Editing a minibinder against ADP-ribosylation factor-like protein 6

The starting design is an 89-residue minibinder modelled against eukaryotic ADP-ribosylation factor-like protein 6. Its two strands flank the target's N-terminal strand, and its third helix lies across the neighbouring sheet and helix. Every structure and binding outcome here is computed rather than measured.

Target: FCIKFKCAYRQLKKKEARILCVGLDNSGKSTIINQLKPVRSRNVEVVPTVGFCVEQFNAGALSFTVFDMSGQGRYRSLWEHYYNSCDAIIFVVDSTDRIRMTVAKEELNQLLRHKQIVQKRSLPFLFFSNKSDLRQSVSAVKCAQLMGLDAGRPWHICPCNALTGEGLNEGLGWLSDQIITLKSK

Starting design: SPATERAIARVIAKLRAAIADARRKLAAKGGDDVVVDVTFPLNEKGLTDADMSRVFAQFSGDELHMIMTLIGTAELEEVEDPDADEENQ

The predicted pose of the binder on its target:
């Protein structure tokens, strides 16, 4: 028993940025990814057939391929084999939920201890501290402390609102600069 | 088990065929978007997470990138039973 799929592959004309986007369910991850696209390219979310989605869009000098990594165990081994080939990680955190932030920290630590990630000391991590507009939110500085971010690799944290897009362009700008620098070497 | 090894080989072959088909279509189109028909063994029984790790270990980083992109863009078509003339796998 097999299921047939129709898949699309876009040949990119600009230098490609290969991004894994990670975060717990309900962190706002999918909304952020949609908001990073140009307004014209924003669409109703595509229903994934195998447990994760990909979004491709141009921004500045780069063509972004962003994999929205849902927590489906079947394909975790696929994305773990892919760590060595990605150019950056976006990690989305709900700044209002300290309990889930503890779970998010454990997920981050498991990622950081993976051998392919340990070997890539220059791999940039962009953190979006989502829902920063809500009264219960913690500051980006406090969020970085709670997540235990270390100085061993490039990282940046941006407070953001996924619904309005506030903070997202600043984060994408930092990430683009990191990727362009790495690819010029 | 022999059934597990045959299932692993089948998955590898299907992924390699999808990669080859995508590459042929990209070469013919000169840089335009291409559509690739892919049969994924989503319900392949008997394969553990360790077995799937063995599958993915057989591919280069660029091949894995193409696999990720194909899977992430996959849309379910109207399904014909692809096993109508074959025994169920």
């Amino acid at each position: 028993f097999c299921i047939k799929f129709k898949c699309a592959y876009r040949q990119l004309k600009k230098k490609e940025a290969r991004i894994l986007c990670v975060g717990l369910d309900n962190s706002g991850k999918s909304t952020i990814i949609n908001q990073l696209k140009p307004v014209r390219s924003r669409n109703v979310e595509v229903v994934p057939t195998v447990g994760f989605c990909v979004e491709q869009f141009n921004a500045g000098a780069l063509s972004f391929t962003v994999f929205d990594m849902s927590g489906q165990g079947r394909y975790r081994s696929l994305w773990e084999h892919y760590y060595n080939s990605c150019d950056a990680i976006i990690f989305v955190v709900d700044s209002t939920d300290r309990i889930r932030m503890t779970v998010a920290k454990e997920e981050l630590n498991q990622l950081l201890r993976h051998k392919q990630i340990v070997q890539k000391r220059s791999l940039p991590f962009l953190f979006f501290s989502n829902k920063s507009d809500l009264r219960q939110s913690v500051s980006a500085v406090k969020c970085a402390q709670l997540m235990g971010l270390d100085a061993g690799r490039p990282w940046h944290i941006c407070p953001c609102n996924a619904l309005t897009g506030e903070g997202l362009n600043e984060g994408l700008g930092w990430l683009s600069d990191q990727i362009i620098t790495l690819k010029s070497k | 088990s022999p059934a597990t090894e045959r299932a692993i080989a089948r998955v590898i072959a299907k992924l390699r065929a999808a990669i080859a088909d995508a590459r042929r279509k990209l070469a013919a189109k000169g840089g335009d978007d291409v559509v690739v028909d892919v049969t994924f063994p989503l319900n392949e029984k008997g394969l553990t997470d360790a077995d799937m790790s063995r599958v993915f270990a057989q591919f280069s980083g660029d091949e894995l990138h193409m696999i990720m992109t194909l899977i992430g863009t996959a849309e379910l078509e109207e399904v014909e039973d692809p096993d109508a003339d074959e025994e169920n796998q």

Edited positions always belong to the binder. Each round is built on and compared with the current lead, initially the starting design.

Round 1 changes methionine 68 to alanine and leucine 70 to arginine, in the third helix. Met68 nestles among target Phe67, Met69, Leu78, Trp79 and Tyr82, while Leu70 touches target Cys7. The predicted effect is a far looser hold. No reliable pose emerges. Emptying a hydrophobic pocket or putting charge beside the target's strand could each be responsible.

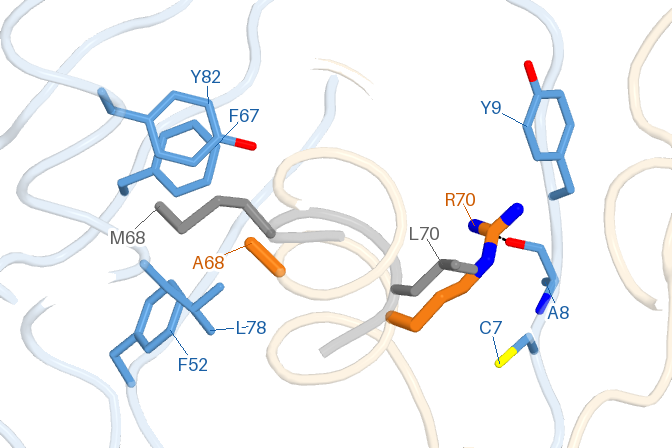
Methionine 68 to alanine and leucine 70 to arginine near target Cys7, Phe67 and Tyr82, with old side chains gray, new ones orange and target residues blue. Only one of the repeated predictions is pictured each time, with dashes for its possible hydrogen bonds; the text goes by what most predictions agree on, which may be fewer bonds.

Round 2 changes valine 34 to phenylalanine and glycine 72 to isoleucine. Val34, in the first strand, packs and backbone-pairs with target Tyr9; Gly72, in the third helix, backbone-pairs with target Val54. Engineered into the current lead, the edits loosen predicted binding. Phe34 only grazes target Cys7. Ile72 reaches target Phe52, Cys53, Val54 and Phe67, but the backbone bond goes and binder Ile71 loses target Val50 and Phe52. The added bulk may push the helix away.

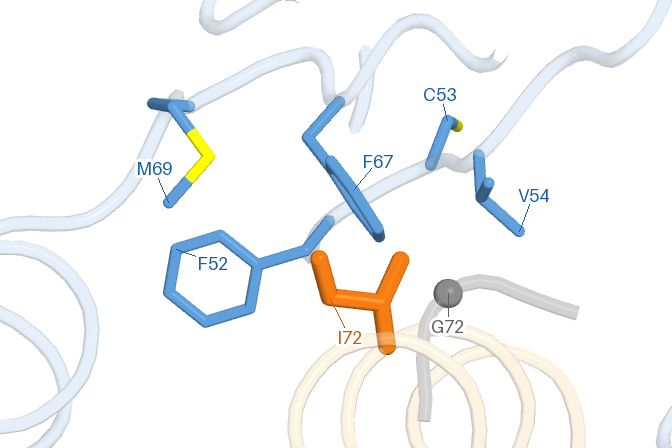
Glycine 72 to isoleucine, beside target Phe52, Cys53 and Val54.

Round 3 changes valine 34 to threonine and threonine 73 to serine. Val34 rests on target Tyr9, and Thr73, ending the third helix, packs against target Ala8 and Val54 and hydrogen-bonds to the Ala8 backbone. The variant gives parity in predicted affinity and is set aside. Both positions shed packing but keep their hydrogen bonds, which may matter more here.

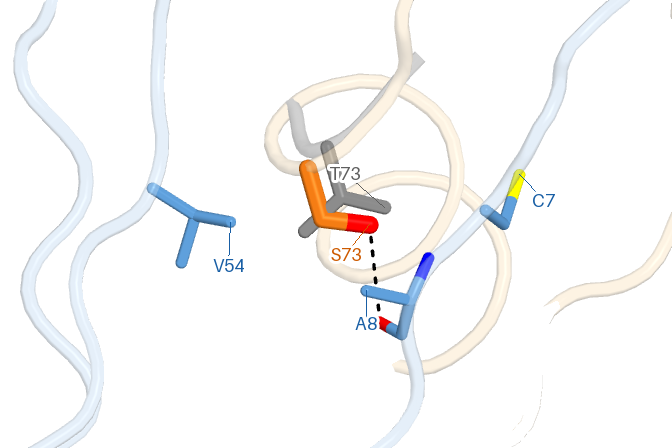
Threonine 73 to serine, beside target Cys7, Ala8 and Val54.

Round 4 changes histidine 65 to phenylalanine and threonine 69 to arginine, in the third helix. His65 hydrogen-bonds to target Glu16 and Tyr82 amid broad packing, and Thr69 touches target Tyr9. With these in place, the binder is expected to bind far worse. Phe65 keeps the packing but cannot make those bonds, while Arg69 adds bonds to target Tyr9 and the Arg10 backbone. Stranded polar partners, or a crowded positive charge, may outweigh the additions.

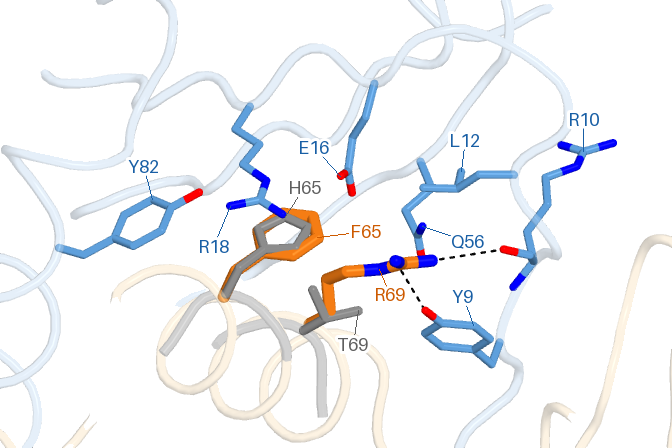
Histidine 65 to phenylalanine and threonine 69 to arginine, near target Tyr9, Glu16 and Tyr82.

Round 5 changes threonine 48 to serine and leucine 76 to valine. Thr48, in a loop, has no lasting target contact; Leu76, in the second strand, touches target Ile3. The predicted call is essentially no change, so the current lead stays. Ser48 brushes target Arg74, and Val76 meets target Ile3, Phe5, Thr49 and Val50, while binder Leu42 loses Phe5 and Val50. Packing seems merely redistributed.

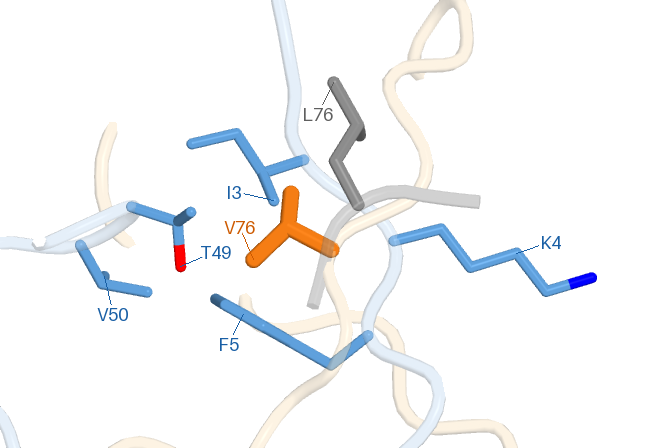
Leucine 76 to valine, among target Ile3, Phe5, Thr49 and Val50.

Round 6 changes valine 35 to glutamate and glutamate 44 to leucine. Val35, in the first strand, touches target Lys6, and Glu44, in a loop, has no consistent partner. The modelled interaction benefits, and this variant becomes the current lead. Glu35 lies against target Ala8 and Arg10, and Leu44 against target Arg74 and Tyr75. The strand slides, with binder Val34 now pairing with target Gln11 instead of Tyr9. Charge matching, new hydrophobic packing and the shifted register could all contribute.

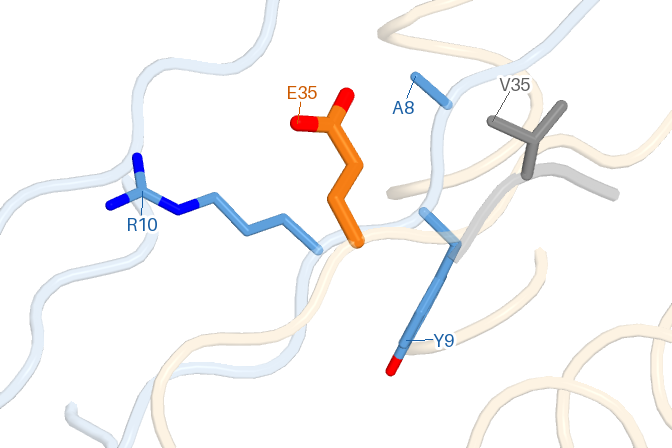
Valine 35 to glutamate near target Ala8, Tyr9 and Arg10, with the old binder laid onto the new pose.

Round 7 changes serine 53 to aspartate and aspartate 81 to glutamate. Ser53, in the second helix, hydrogen-bonds to target His81, and Asp81, in the tail, touches target Cys2. The predicted hold is neither tighter nor looser, and neither edit is kept. Asp53 preserves the bonds, suggesting that either small polar side chain serves, and Glu81 skims target Phe1 and Cys2.

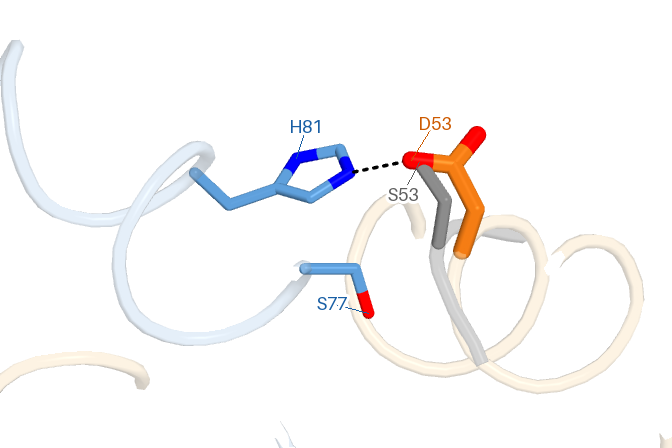
Serine 53 to aspartate, beside target Ser77 and His81.

Round 8 changes isoleucine 67 to arginine and leucine 76 to glutamate. Ile67, in the third helix, touches target Leu78, and Leu76 now contacts target Ile3, Phe5 and Val50. Introduced into the current lead, the pair greatly loosens predicted binding. The model finds no dependable pose. Both edits put charge into hydrophobic surroundings, a likely cost that cannot be divided between them.

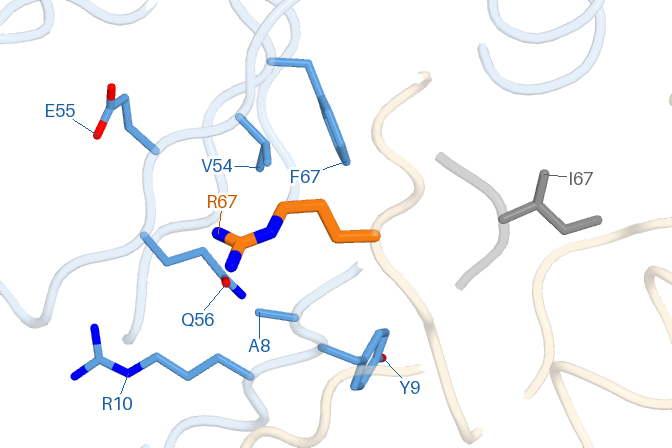
Isoleucine 67 to arginine, laid onto the earlier design's pose, with target Tyr9, Val54, Gln56 and Phe67.

Round 9 changes only leucine 76 to histidine, at the same patch of target Ile3, Phe5 and Val50. Predicted affinity is level, and the current lead stands. His76 gives up that packing and just brushes target Lys4. Leucine's contacts therefore look dispensable, at least with a replacement that can stay uncharged.

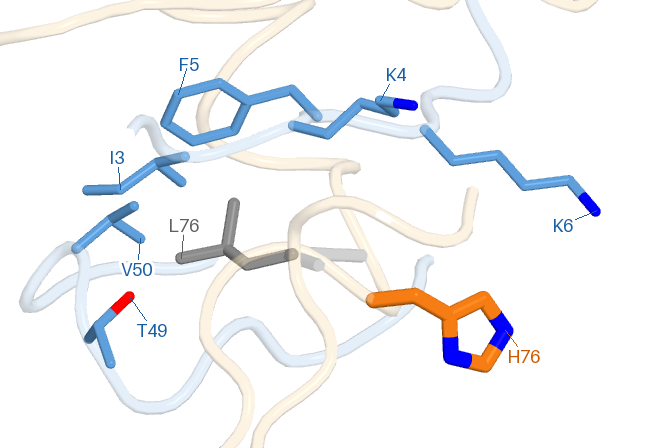
Leucine 76 to histidine, near target Ile3, Lys4, Phe5 and Val50.

Round 10 changes leucine 44 to lysine and leucine 64 to phenylalanine. Leu44 lies on target Arg74 and Tyr75, and Leu64, in the third helix, on target His81. So edited, the binder is predicted to bind much worse. Phe64 adds target Leu78 and Tyr82, but Lys44 leaves its site and barely reaches target Phe1, and the first strand slips back to its original register. Repulsion from Arg74 or crowding by the new ring may be responsible.

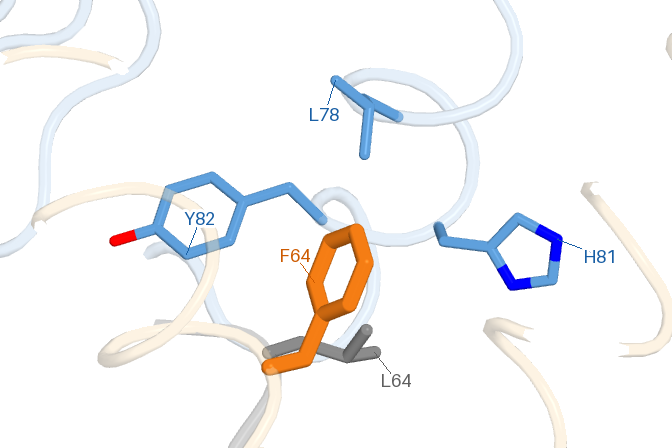
Leucine 64 to phenylalanine, against target Leu78, His81 and Tyr82.

Round 11 changes phenylalanine 40 to isoleucine and alanine 74 to tyrosine. Phe40, in the first strand, backbone-pairs with target Phe5 and packs on it and Cys7; Ala74, in a loop, also touches Phe5. The predicted call is reduced binding. Ile40 retains those partners and Tyr74 adds target Thr49 and Val50, yet binder Ser53 loses its bonds to target His81. The reshaped packing may tilt the binder.

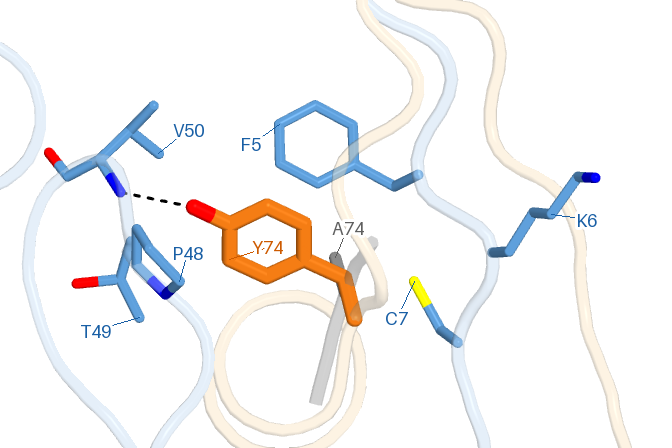
Alanine 74 to tyrosine, near target Phe5, Thr49 and Val50.

Round 12 changes valine 79 to methionine and glutamate 80 to isoleucine. Val79, in the second strand, backbone-pairs with target Cys2 and packs on it and Lys4, while Glu80 grazes target Phe1 and Cys2. The computed interaction is essentially unaffected, and the edits are dropped. Met79 keeps the same contacts and Ile80 settles on Phe1. This edge is probably too exposed to reward extra hydrophobicity.

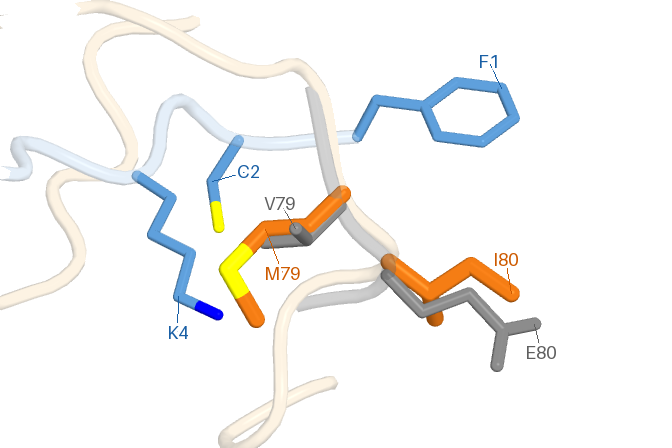
Valine 79 to methionine and glutamate 80 to isoleucine, beside target Phe1, Cys2 and Lys4.

Round 13 changes threonine 69 to isoleucine and threonine 73 to serine. Thr69 touches target Tyr9, and Thr73 bonds to the target's Ala8 backbone and packs on Ala8 and Val54. The predicted hold is tighter, making this the current lead. Ile69 extends to target Thr65 and Phe67, Ser73 keeps only glancing contacts, and binder Gly72 regains its backbone bond to target Val54. Fuller packing beside a smaller residue may seat the helix better, though neither edit is tested alone.

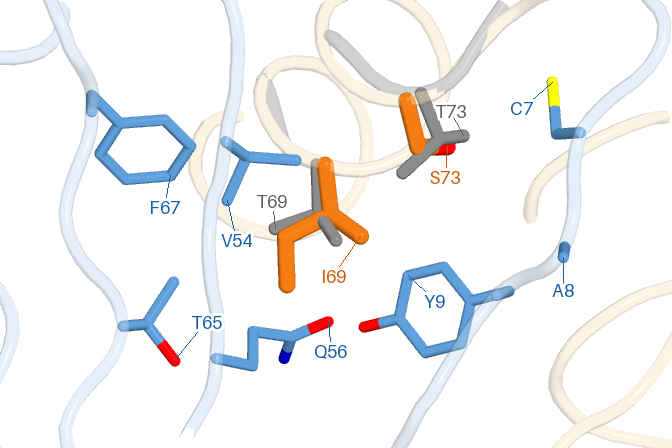
Threonine 69 to isoleucine and threonine 73 to serine, near target Tyr9, Val54 and Phe67.

Round 14 changes proline 41 to threonine, in the first strand, where Pro41 lightly touches target Cys2, Ile3 and Lys4. Built into the current lead, the edit tightens predicted binding and is carried forward. Thr41 only skims Ile3 and Lys4, and binder Asp81 recovers target Cys2, so contacts explain little. Threonine suits strands and restores the backbone NH that proline lacks, which may steady the pairing.

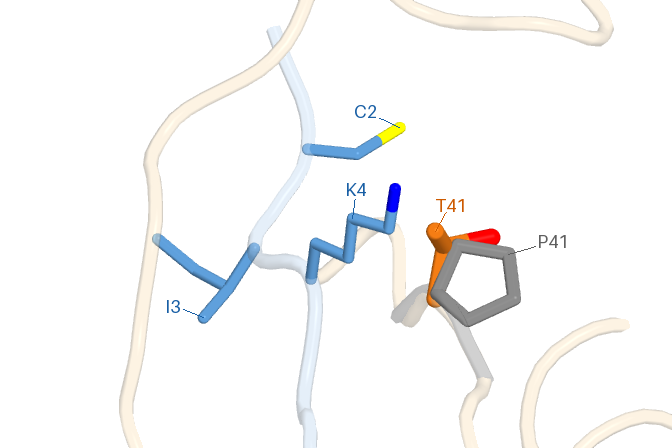
Proline 41 to threonine, alongside target Cys2, Ile3 and Lys4.

Round 15 changes leucine 44 to phenylalanine and isoleucine 69 to threonine. Leu44 holds target Arg74 and Tyr75, and Ile69 covers target Tyr9, Thr65 and Phe67. The result is parity in predicted affinity, leaving the current lead in place. Phe44 keeps Arg74 and gains target Phe1, Ile3 and Phe5. Thr69 retains only Tyr9, while binder Ser73 bonds to the target's Ala8 backbone. Gains may offset losses, or isoleucine may matter less than its contacts suggest.

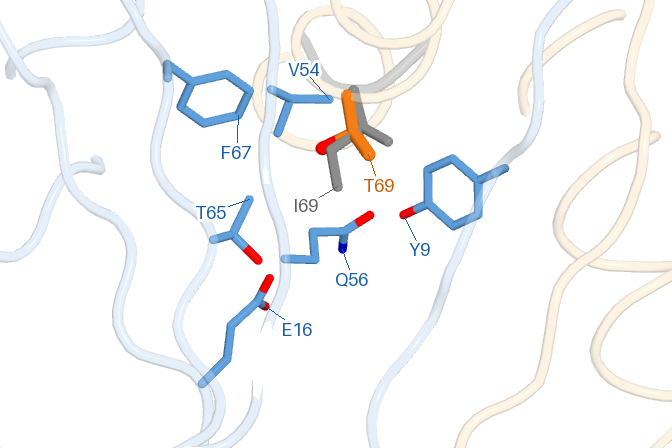
Isoleucine 69 to threonine, near target Tyr9, Thr65 and Phe67.

The best design comes from round 14 and carries Glu35, Thr41, Leu44, Ile69 and Ser73. Its modelled interface is confident, and its predicted binding is far better than the starting design's.

Final design: SPATERAIARVIAKLRAAIADARRKLAAKGGDDVEVDVTFTLNLKGLTDADMSRVFAQFSGDELHMIMILIGSAELEEVEDPDADEENQ

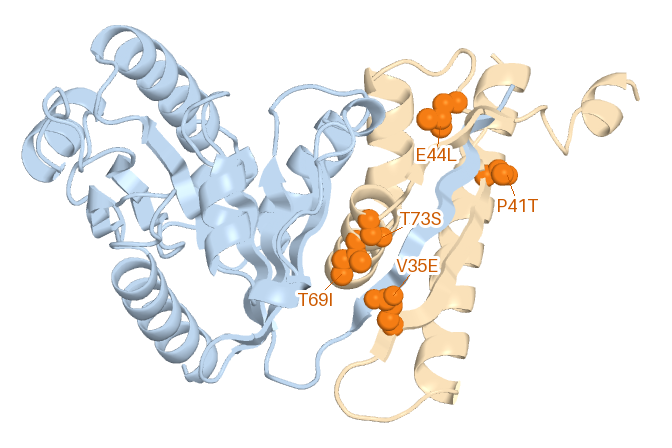
The final complex, with the target pale blue, the binder pale orange and side chains that differ from the start as orange spheres.

Against this target, the predictions favor backbone pairing on both sides of the N-terminal strand, with threonine over proline at binder position 41. They favor a hydrophobic third helix, with Met68 among target Phe67, Leu78, Trp79 and Tyr82, supported by Ile67, Leu70 and Ile71, and either isoleucine or threonine at 69. Around it, the best design places Phe40 on target Phe5, Glu35 in a salt bridge with target Arg10, a hydrophobic residue 44 by target Arg74, a small polar residue 53 at target His81, and His65 bonded to target Glu16 and Tyr82. Binder positions 76, 79 and 80 appear more forgiving.

The predictions argue against new charge on the helix's hydrophobic face, lysine at 44, and bulk at 64, 72 or 74, although each warning comes from paired edits. Extra contacts alone are a poor guide, since several variants gain them while disturbing hydrogen bonds or strand register and are predicted to bind worse.